Substitutions in a minibinder against an actinomycete methyltransferase

The target was a class I SAM-dependent methyltransferase from Actinomycetes.

Target sequence: MTWNGDEYQARFDRIAAEGGDVHGEAALVRSFAPATVLDAGCGTGRVAIELARHEIAVVGVDVDEAMLATARRRAPQIRWHRHDLAGLDLGLLFDVVVMAGNVPLFTAPGTEAALVAGVAGHVRPGGRLVAGFSLDRGYTLADYDAHCRAAGLALEARYATWSRAPFADGDYAVSVHRKP

Starting binder sequence: MEFNLKNLVEPLAEFGMSEEEIVEIVQNLAERMRARGFDDEEVVDELEYRFGLYFSEEEVEELYEIIEAA

Backbone model:
């Protein structure tokens, strides 16, 4: 039994009809005109695959083997690595490192600094770290900014959404930090 | 542990996921999100985000069974 394409398309169309931009993360990342991107916490590869469609060289990293098995099946041409982001060392630098989908929240509480240091170490001089995550879940923007500063990054911009909505007192933030 | 995934397997088959992979992904995500105070409905929302899908009520019920067993 295979899932027919009309049912799949109908589900996708419902997301679009509800005003969702299924590629908002990739659009924000592409606005920096990167040649290279690390998709840190890439999951099934949704963001990495879209970036690669725009001729960006993308590497995806996730700790979840089942998520990566899916990503590898979807796009075997992309480099996928299974690794904890804390302690990550690919030996590569990227124009943009992106953490889409609450990535800092999915590390064990108290290990967020190590996760941020690991991903930030892959940002080239003049490059950016971009992250979106839910607020009021025990990891604050103040702590995130301090961890980014400790890793040599400075806050460049903060939005409420991946489409650059102005940040206010909401429950989600998209933050852009830059490595001088 | 065995789960009834009758409804859930079909929409995820296009991703090439086995039933074992579906259960593993859902339980790992639920565990991590509970550590941050997310509820089960928010876990389903995160799965929808990650897959770019919208689950039916029947599929959500199957997801809740997996989540609650985690």
């Amino acid at each position: 039994m295979t899932w027919n394409g009309d049912e799949y398309q109908a589900r996708f169309d419902r997301i679009a009809a509800e005003g969702g931009d299924v590629h908002g993360e990739a659009a924000l990342v592409r606005s920096f005109a990167p040649a290279t991107v690390l998709d840190a916490g890439c999951g099934t590869g949704r963001v990495a695959i879209e970036l690669a469609r725009h001729e960006i060289a993308v590497v995806g990293v996730d700790v979840d083997e089942a998520m990566l098995a899916t990503a590898r099946r979807r796009a075997p041409q992309i480099r996928w690595h299974r690794h904890d982001l804390a302690g990550l060392d690919l030996g590569l630098l990227f124009d943009v490192v992106v953490m889409a989908g609450n990535v800092p929240l999915f590390t064990a509480p108290g290990t967020e600094a190590a996760l941020v240091a690991g991903v930030a170490g892959h940002v080239r001089p003049g490059g950016r770290l971009v992250a979106g995550f839910s607020l009021d879940r025990g990891y604050t923007l103040a702590d995130y900014d301090a961890h980014c500063r400790a890793a040599g990054l400075a806050l460049e911009a903060r939005y409420a959404t991946w489409s650059r909505a102005p940040f206010a007192d909401g429950d989600y933030a998209v933050s852009v930090h830059r490595k001088p | 542990m065995e789960f009834n995934l009758k409804n859930l397997v079909e929409p995820l088959a296009e991703f090439g996921m086995s039933e074992e992979e579906i259960v593993e992904i859902v339980q790992n995500l639920a565990e991590r999100m509970r550590a941050r105070g997310f509820d089960d409905e928010e876990v389903v929302d995160e799965l929808e985000y990650r897959f770019g899908l919208y689950f039916s009520e029947e599929e959500v019920e199957e997801l809740y069974e997996i989540i609650e067993a985690a």

All structures and changes in binding described here were predicted by computation, and none was measured.

The first step combined Phe15→Val/Arg36→Lys/Phe38→Ile in the binder. Phe15 had rested on target Tyr8, Thr70 and Arg74. Arg36 had hydrogen-bonded to the target backbone at Pro104, Leu105 and Thr107 and paired with Glu112, while Phe38 lay against target Leu105, Ser134 and Arg137. Adding these substitutions was predicted to make binding far weaker, and the starting design remained the baseline. The variant could not be placed reliably on the target. Smaller side chains probably gave up packing, and lysine cannot reproduce the spread of hydrogen bonds from a guanidinium group, but the loss could not be assigned to any one change.

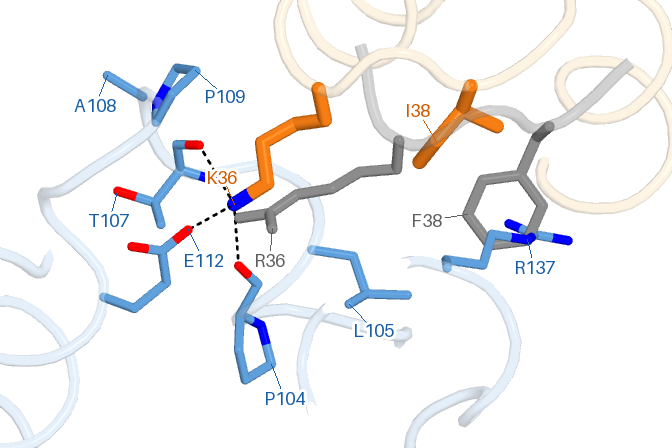
Arg36→Lys/Phe38→Ile near target Pro104, Leu105, Thr107, Glu112 and Arg137, with old side chains in gray, new ones in orange and target residues in blue. Throughout, dashed lines are the polar contacts of just the one model drawn; the discussion ignores those that don't recur across predictions.

Arg50→Tyr altered the binder's third helix, where the arginine had packed against target Phe106 and hydrogen-bonded to Thr44 and the Gly101 backbone. Introducing it raised the predicted affinity, and the variant became the baseline. Tyrosine kept those hydrogen bonds and lay against target Gly43 and Met67 instead of Phe106, although binder Tyr49 lost a hydrogen bond to target Arg46. This largely nonpolar patch may suit an uncharged side chain better than an arginine, which is costly to strip of water.

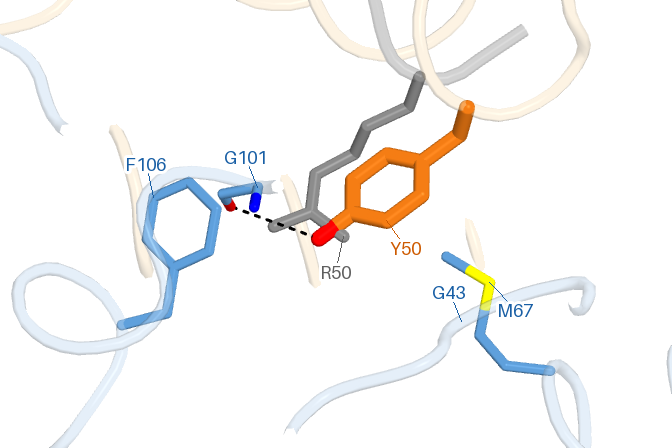
Arg50→Tyr with target Gly43, Met67, Gly101 and Phe106.

Glu57→Asp shortened an acidic side chain in the binder's fourth helix that had no persistent contact with the target. Computed affinity following the substitution turned out essentially unchanged, so the baseline stood. Aspartate made no lasting contact either. Elsewhere, binder Tyr49 regained its bond to target Arg46 and binder Tyr54 left target Phe12, with no evident net effect.

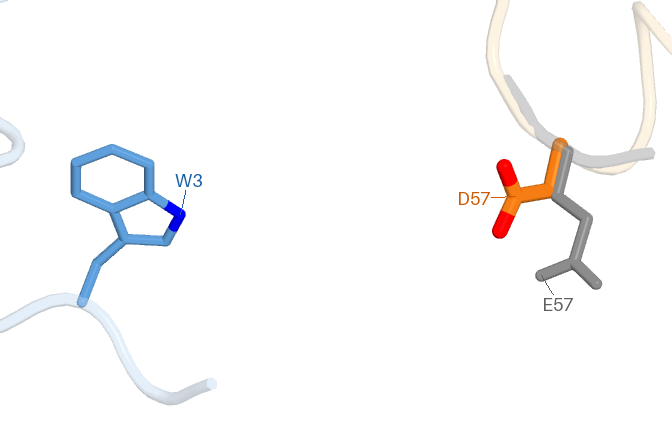
Glu57→Asp with target Trp3.

Glu46→Gln removed a charge from the binder's third helix, at a residue that had hydrogen-bonded to target Asn102 and leaned on Phe106. With glutamine in place, modelled binding was stronger than for the baseline, and the substitution was carried forward. Both contacts survived and a hydrogen bond to the backbone of target Gly101 appeared, while binder Tyr54 again left target Phe12. An amide can donate to a backbone carbonyl, which a carboxylate cannot, so the gain plausibly came from a better polar match at nearly the same size.

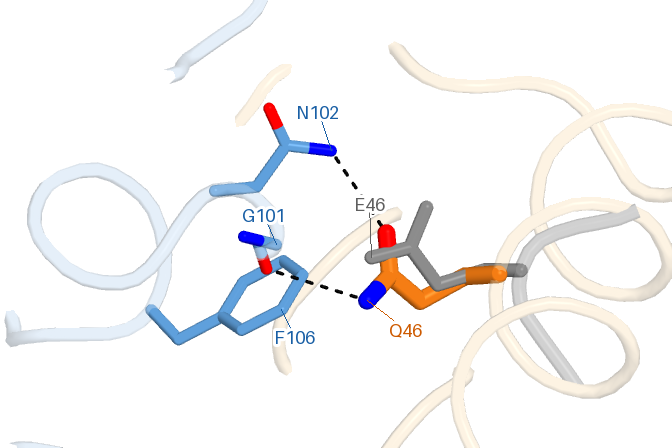
Glu46→Gln with target Gly101, Asn102 and Phe106.

Met1→Ser changed the binder's N-terminal residue, which had no stable hold on the target. The substitution was expected to make little difference to binding and was not kept. Serine also stayed clear of the target, so trading a hydrophobic side chain for a small polar one presumably mattered little.

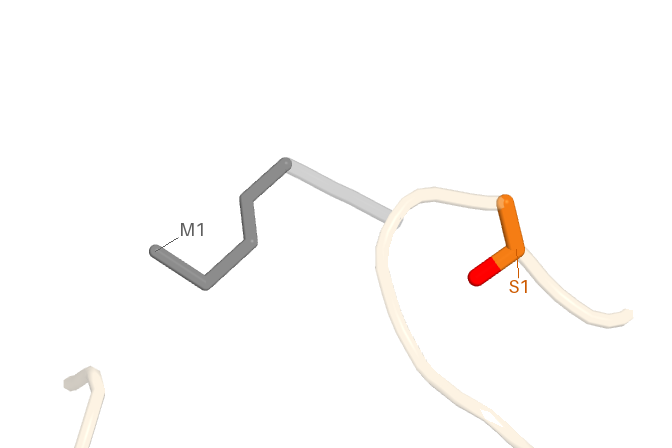
Met1→Ser, with the old binder laid onto the new pose and no target residue close enough to draw.

Ala70→Val came at the binder's other end, where alanine likewise lay outside the interface. Introducing valine left the predicted affinity about where it was, and the baseline was retained. The larger side chain found no target surface to bury against.

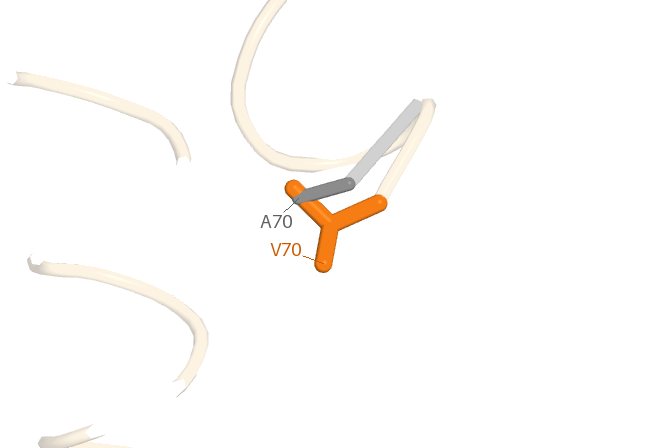
Ala70→Val, with the old binder laid onto the new pose and no target residue within drawing range.

Glu24→Asp shortened a residue in the binder's second helix that had only grazed target Ala66. Predicted affinity afterwards was much the same, and glutamate stayed. Aspartate no longer reached the target consistently, which suggested that this glancing contact had been worth little.

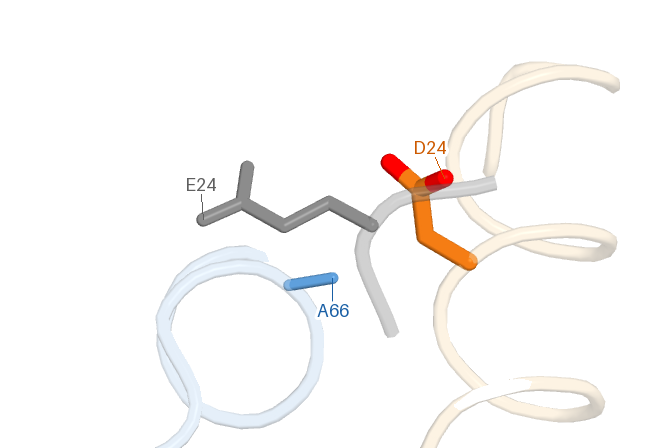
Glu24→Asp with target Ala66.

Phe38→Glu put an acid in the binder loop between the second and third helices, where the ring had nestled against target Leu105, Ser134 and Arg137. With glutamate in place, computed binding was far weaker than for the baseline, and the variant was dropped. Only the packing against Arg137 remained at this position. Binder Gly37 also lost its backbone hydrogen bond to that arginine and binder Arg32 came off target Phe106, though binder Phe15 picked up target Thr44. No salt bridge to Arg137 formed, and the likely cost was the loss of a broad ring that filled the site and steadied the loop.

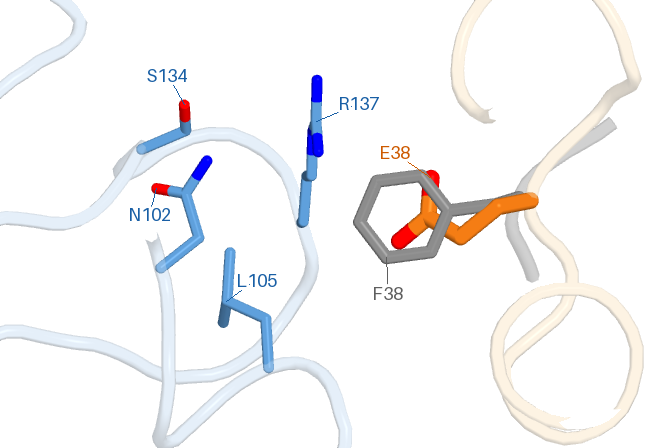
Phe38→Glu with target Asn102, Leu105, Ser134 and Arg137.

Phe38→Leu replaced the same binder ring, with its contacts to target Leu105, Ser134 and Arg137, by an aliphatic side chain. This too was predicted to make binding much weaker, and phenylalanine stayed. Leucine reached only Arg137, and binder Arg36 lost its hydrogen bond to the backbone of target Thr107. Hydrophobicity alone was evidently insufficient. Taken with the glutamate result, this pointed to a need for the reach and flat face of the ring.

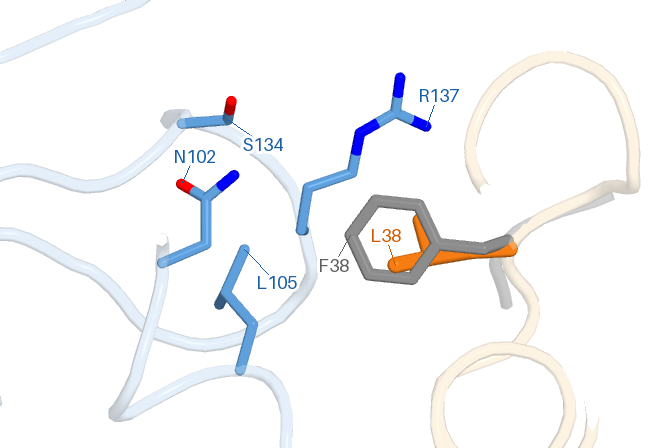
Phe38→Leu with target Asn102, Leu105, Ser134 and Arg137.

Glu42→His altered a residue in the binder's third helix that had formed a salt bridge with target Arg137. Introducing histidine lowered the predicted affinity, so the baseline was unchanged. Histidine still hydrogen-bonded to Arg137, but a mostly neutral imidazole probably could not replace the attraction between opposite charges.

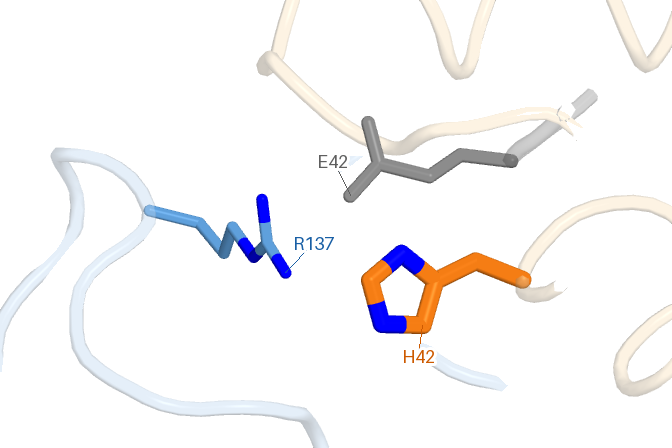
Glu42→His with target Arg137.

Tyr50→Ile returned to the binder position where tyrosine covered target Gly43 and Met67 and made a backbone hydrogen bond to Thr44. Modelled affinity following the substitution came out about level, and tyrosine was retained. Isoleucine kept the backbone bond but lost the packing. Next door, binder Tyr49 gained hydrogen bonds to target Glu25, Arg46 and the Gly101 backbone while losing one to the Ala100 backbone. That rearrangement may have compensated, or the earlier gain at position 50 may have owed more to removing arginine than to adding a ring.

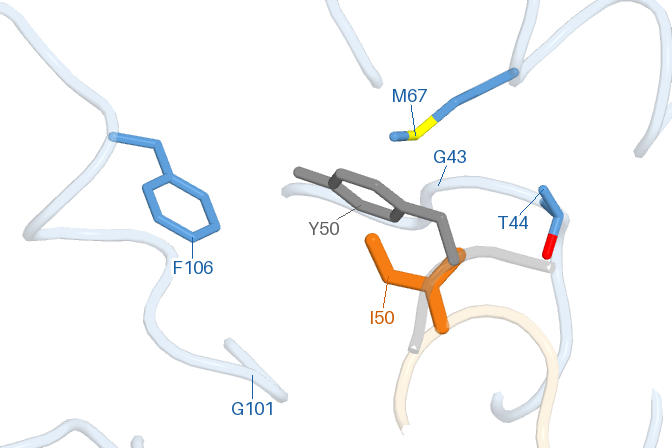
Tyr50→Ile with target Gly43, Thr44, Met67, Gly101 and Phe106.

Ile25→Tyr enlarged a side chain in the binder's second helix that had sat against target Ala66 and Met67. With tyrosine there, predicted binding fell far below that of the baseline, and the substitution was discarded. No dependable pose emerged, so there were no new contacts to interpret. A reasonable guess was that the long, rigid ring could not fit where the compact isoleucine had met the target helix.

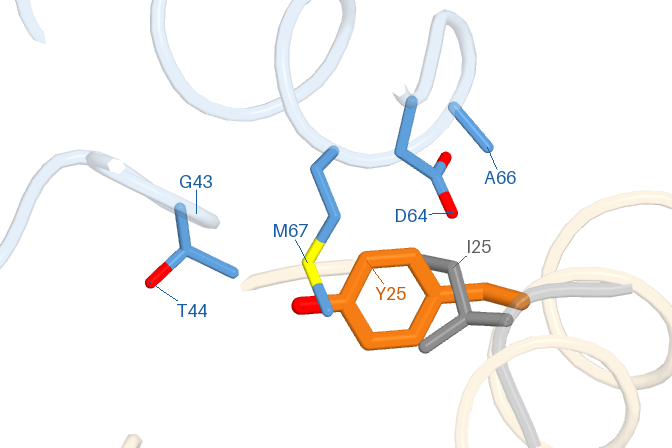
Ile25→Tyr, with the variant laid onto the earlier design's pose, near target Gly43, Thr44, Asp64, Ala66 and Met67.

Ala35→Pro changed the binder loop just ahead of Arg36, where alanine had made no sustained contact with the target. Adding proline was expected to tighten binding, and this variant became the baseline. The new ring packed against target Pro109, and binder Asn28 gained a hydrogen bond to target Asp64. Besides supplying nonpolar surface, proline restricts the backbone and may have helped hold the loop bearing Arg36 and Phe38 in its bound shape.

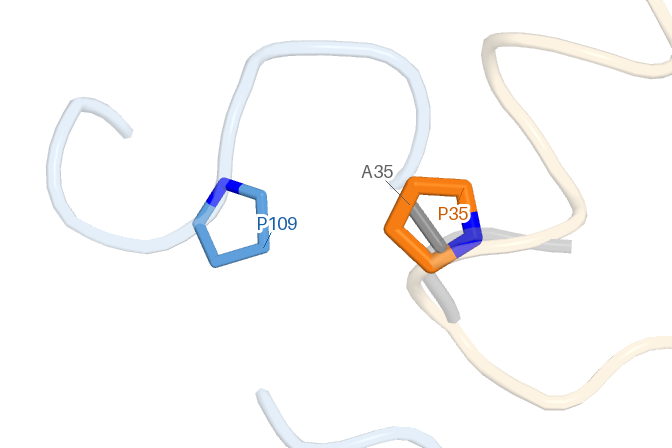
Ala35→Pro with target Pro109.

Gln46→Tyr put a ring where the binder's glutamine had hydrogen-bonded to target Asn102 and the Gly101 backbone and packed against Phe106. Introducing it reduced the computed affinity, and glutamine stayed. Tyrosine bonded to the backbones of Gly101 and Asn102 and packed against both, as well as Phe106. Binder Tyr49 also gained a hydrogen bond to target Arg46, and binder Glu59 a salt bridge to target Arg11. These contacts did not explain the decline, though the site may accommodate a slim amide with less strain than a bulky ring.

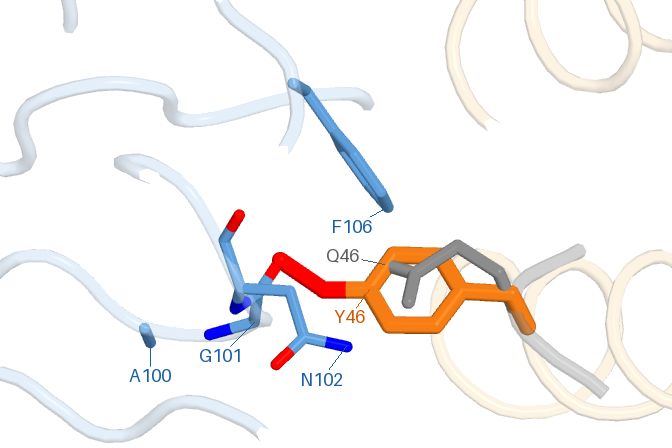
Gln46→Tyr with target Ala100, Gly101, Asn102 and Phe106.

Glu59→Asp shortened a residue in the binder's fourth helix that, in the baseline, formed a salt bridge with target Arg14. Predicted affinity following the change was about the same, and it was not adopted. Aspartate lost the bridge, while binder Glu48 and the backbone of binder Phe55 engaged target Arg11, and binder Arg36 packed against target Arg137. The original ion pair was probably either weak or readily offset by these shifts.

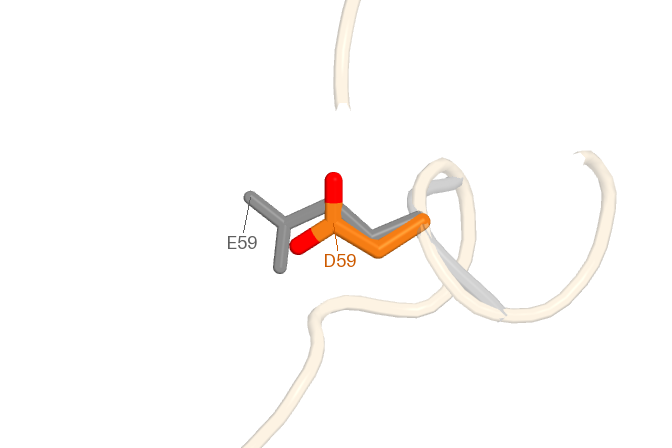
Glu59→Asp, with the old binder laid onto the new pose and no target residue near enough to show.

Pro11→Ala/Glu24→Ser/Gly37→Lys changed separate parts of the binder together. Pro11, in the first helix, had brushed target Arg14, Glu24 had rested on target Ala66 in this baseline, and Gly37 had made a backbone hydrogen bond to target Arg137. With these substitutions in place, modelled binding was stronger than for the baseline, and all were carried forward. Ala11 had no regular contact, Ser24 only skimmed Ala66, and Lys37 kept the backbone bond, so the contacts offered no explanation. Alanine may have favored the helix, or replacing glycine may have stiffened the loop, but no substitution could be credited individually.

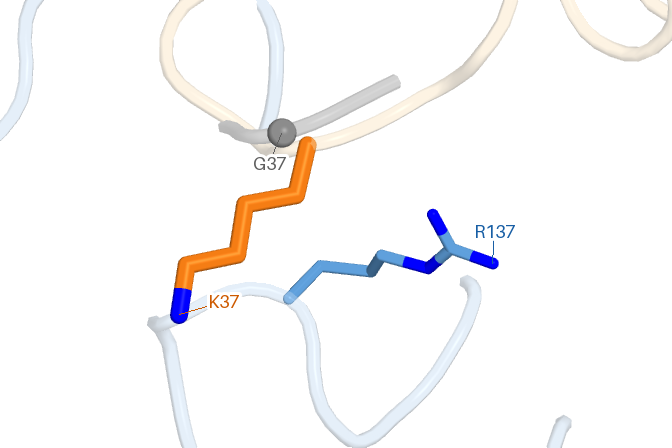
Gly37→Lys with target Arg137.

Arg32→Lys exchanged basic residues in the binder's second helix, where arginine had lain against target Phe106. The substitution was predicted to leave binding much as it was, and arginine was kept. Lysine packed against the same ring, suggesting that the contact needed a long side chain more than the guanidinium group itself.

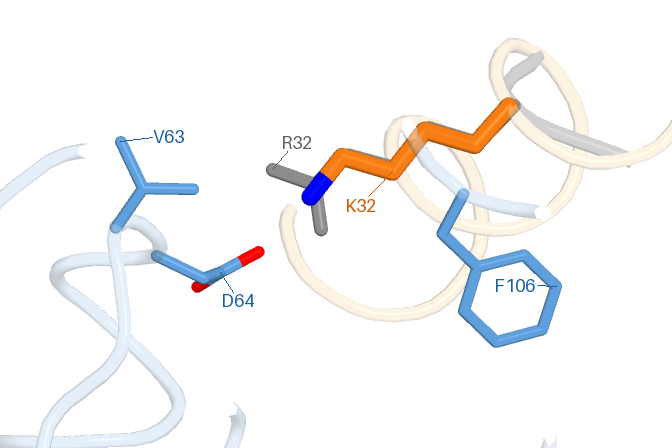
Arg32→Lys with target Val63, Asp64 and Phe106.

The best design overall carried Pro11→Ala/Glu24→Ser/Ala35→Pro/Gly37→Lys/Glu46→Gln/Arg50→Tyr. It was predicted to bind far better than the starting design, with a confidently modelled interface.

Final binder sequence: MEFNLKNLVEALAEFGMSEEEIVSIVQNLAERMRPRKFDDEEVVDQLEYYFGLYFSEEEVEELYEIIEAA

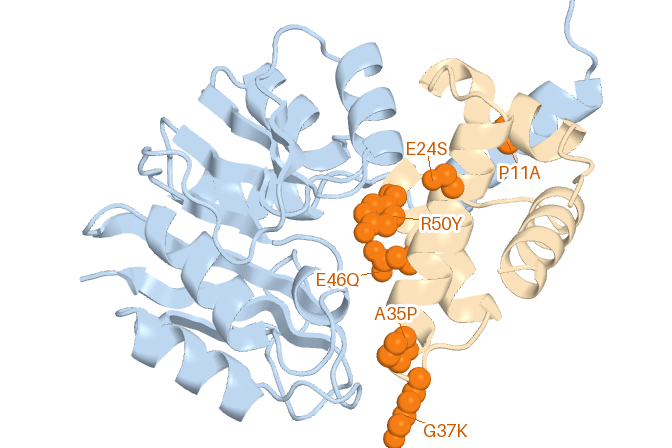
The whole final complex, with the target in pale blue, the binder in pale orange and side chains that differ from the start as orange spheres.

For this target, the predictions favored a binder loop fitted closely against target Leu105, Pro109 and Arg137. That meant phenylalanine at binder position 38, proline at 35 and an acid at 42 to pair with Arg137. Binder Arg36, which bonded to the target backbone and Glu112, and binder Phe15, against target Thr70 and Arg74, also looked worth preserving, although neither was changed alone. Around target Gly101, Asn102 and Phe106, the models preferred a neutral amide at binder position 46 and an uncharged residue at 50, where tyrosine and isoleucine did about equally well. Binder Leu29, Met33 and a long basic residue at 32 covered target Phe106, and the compact Ile25 suited target Ala66 and Met67.

The predictions argued against a smaller or charged replacement for binder Phe38, a bulky ring at 25 or 46, and loss of the negative charge at 42. Changing the binder's termini or shortening its peripheral acids made little computed difference, and extra contacts alone did not guarantee tighter predicted binding.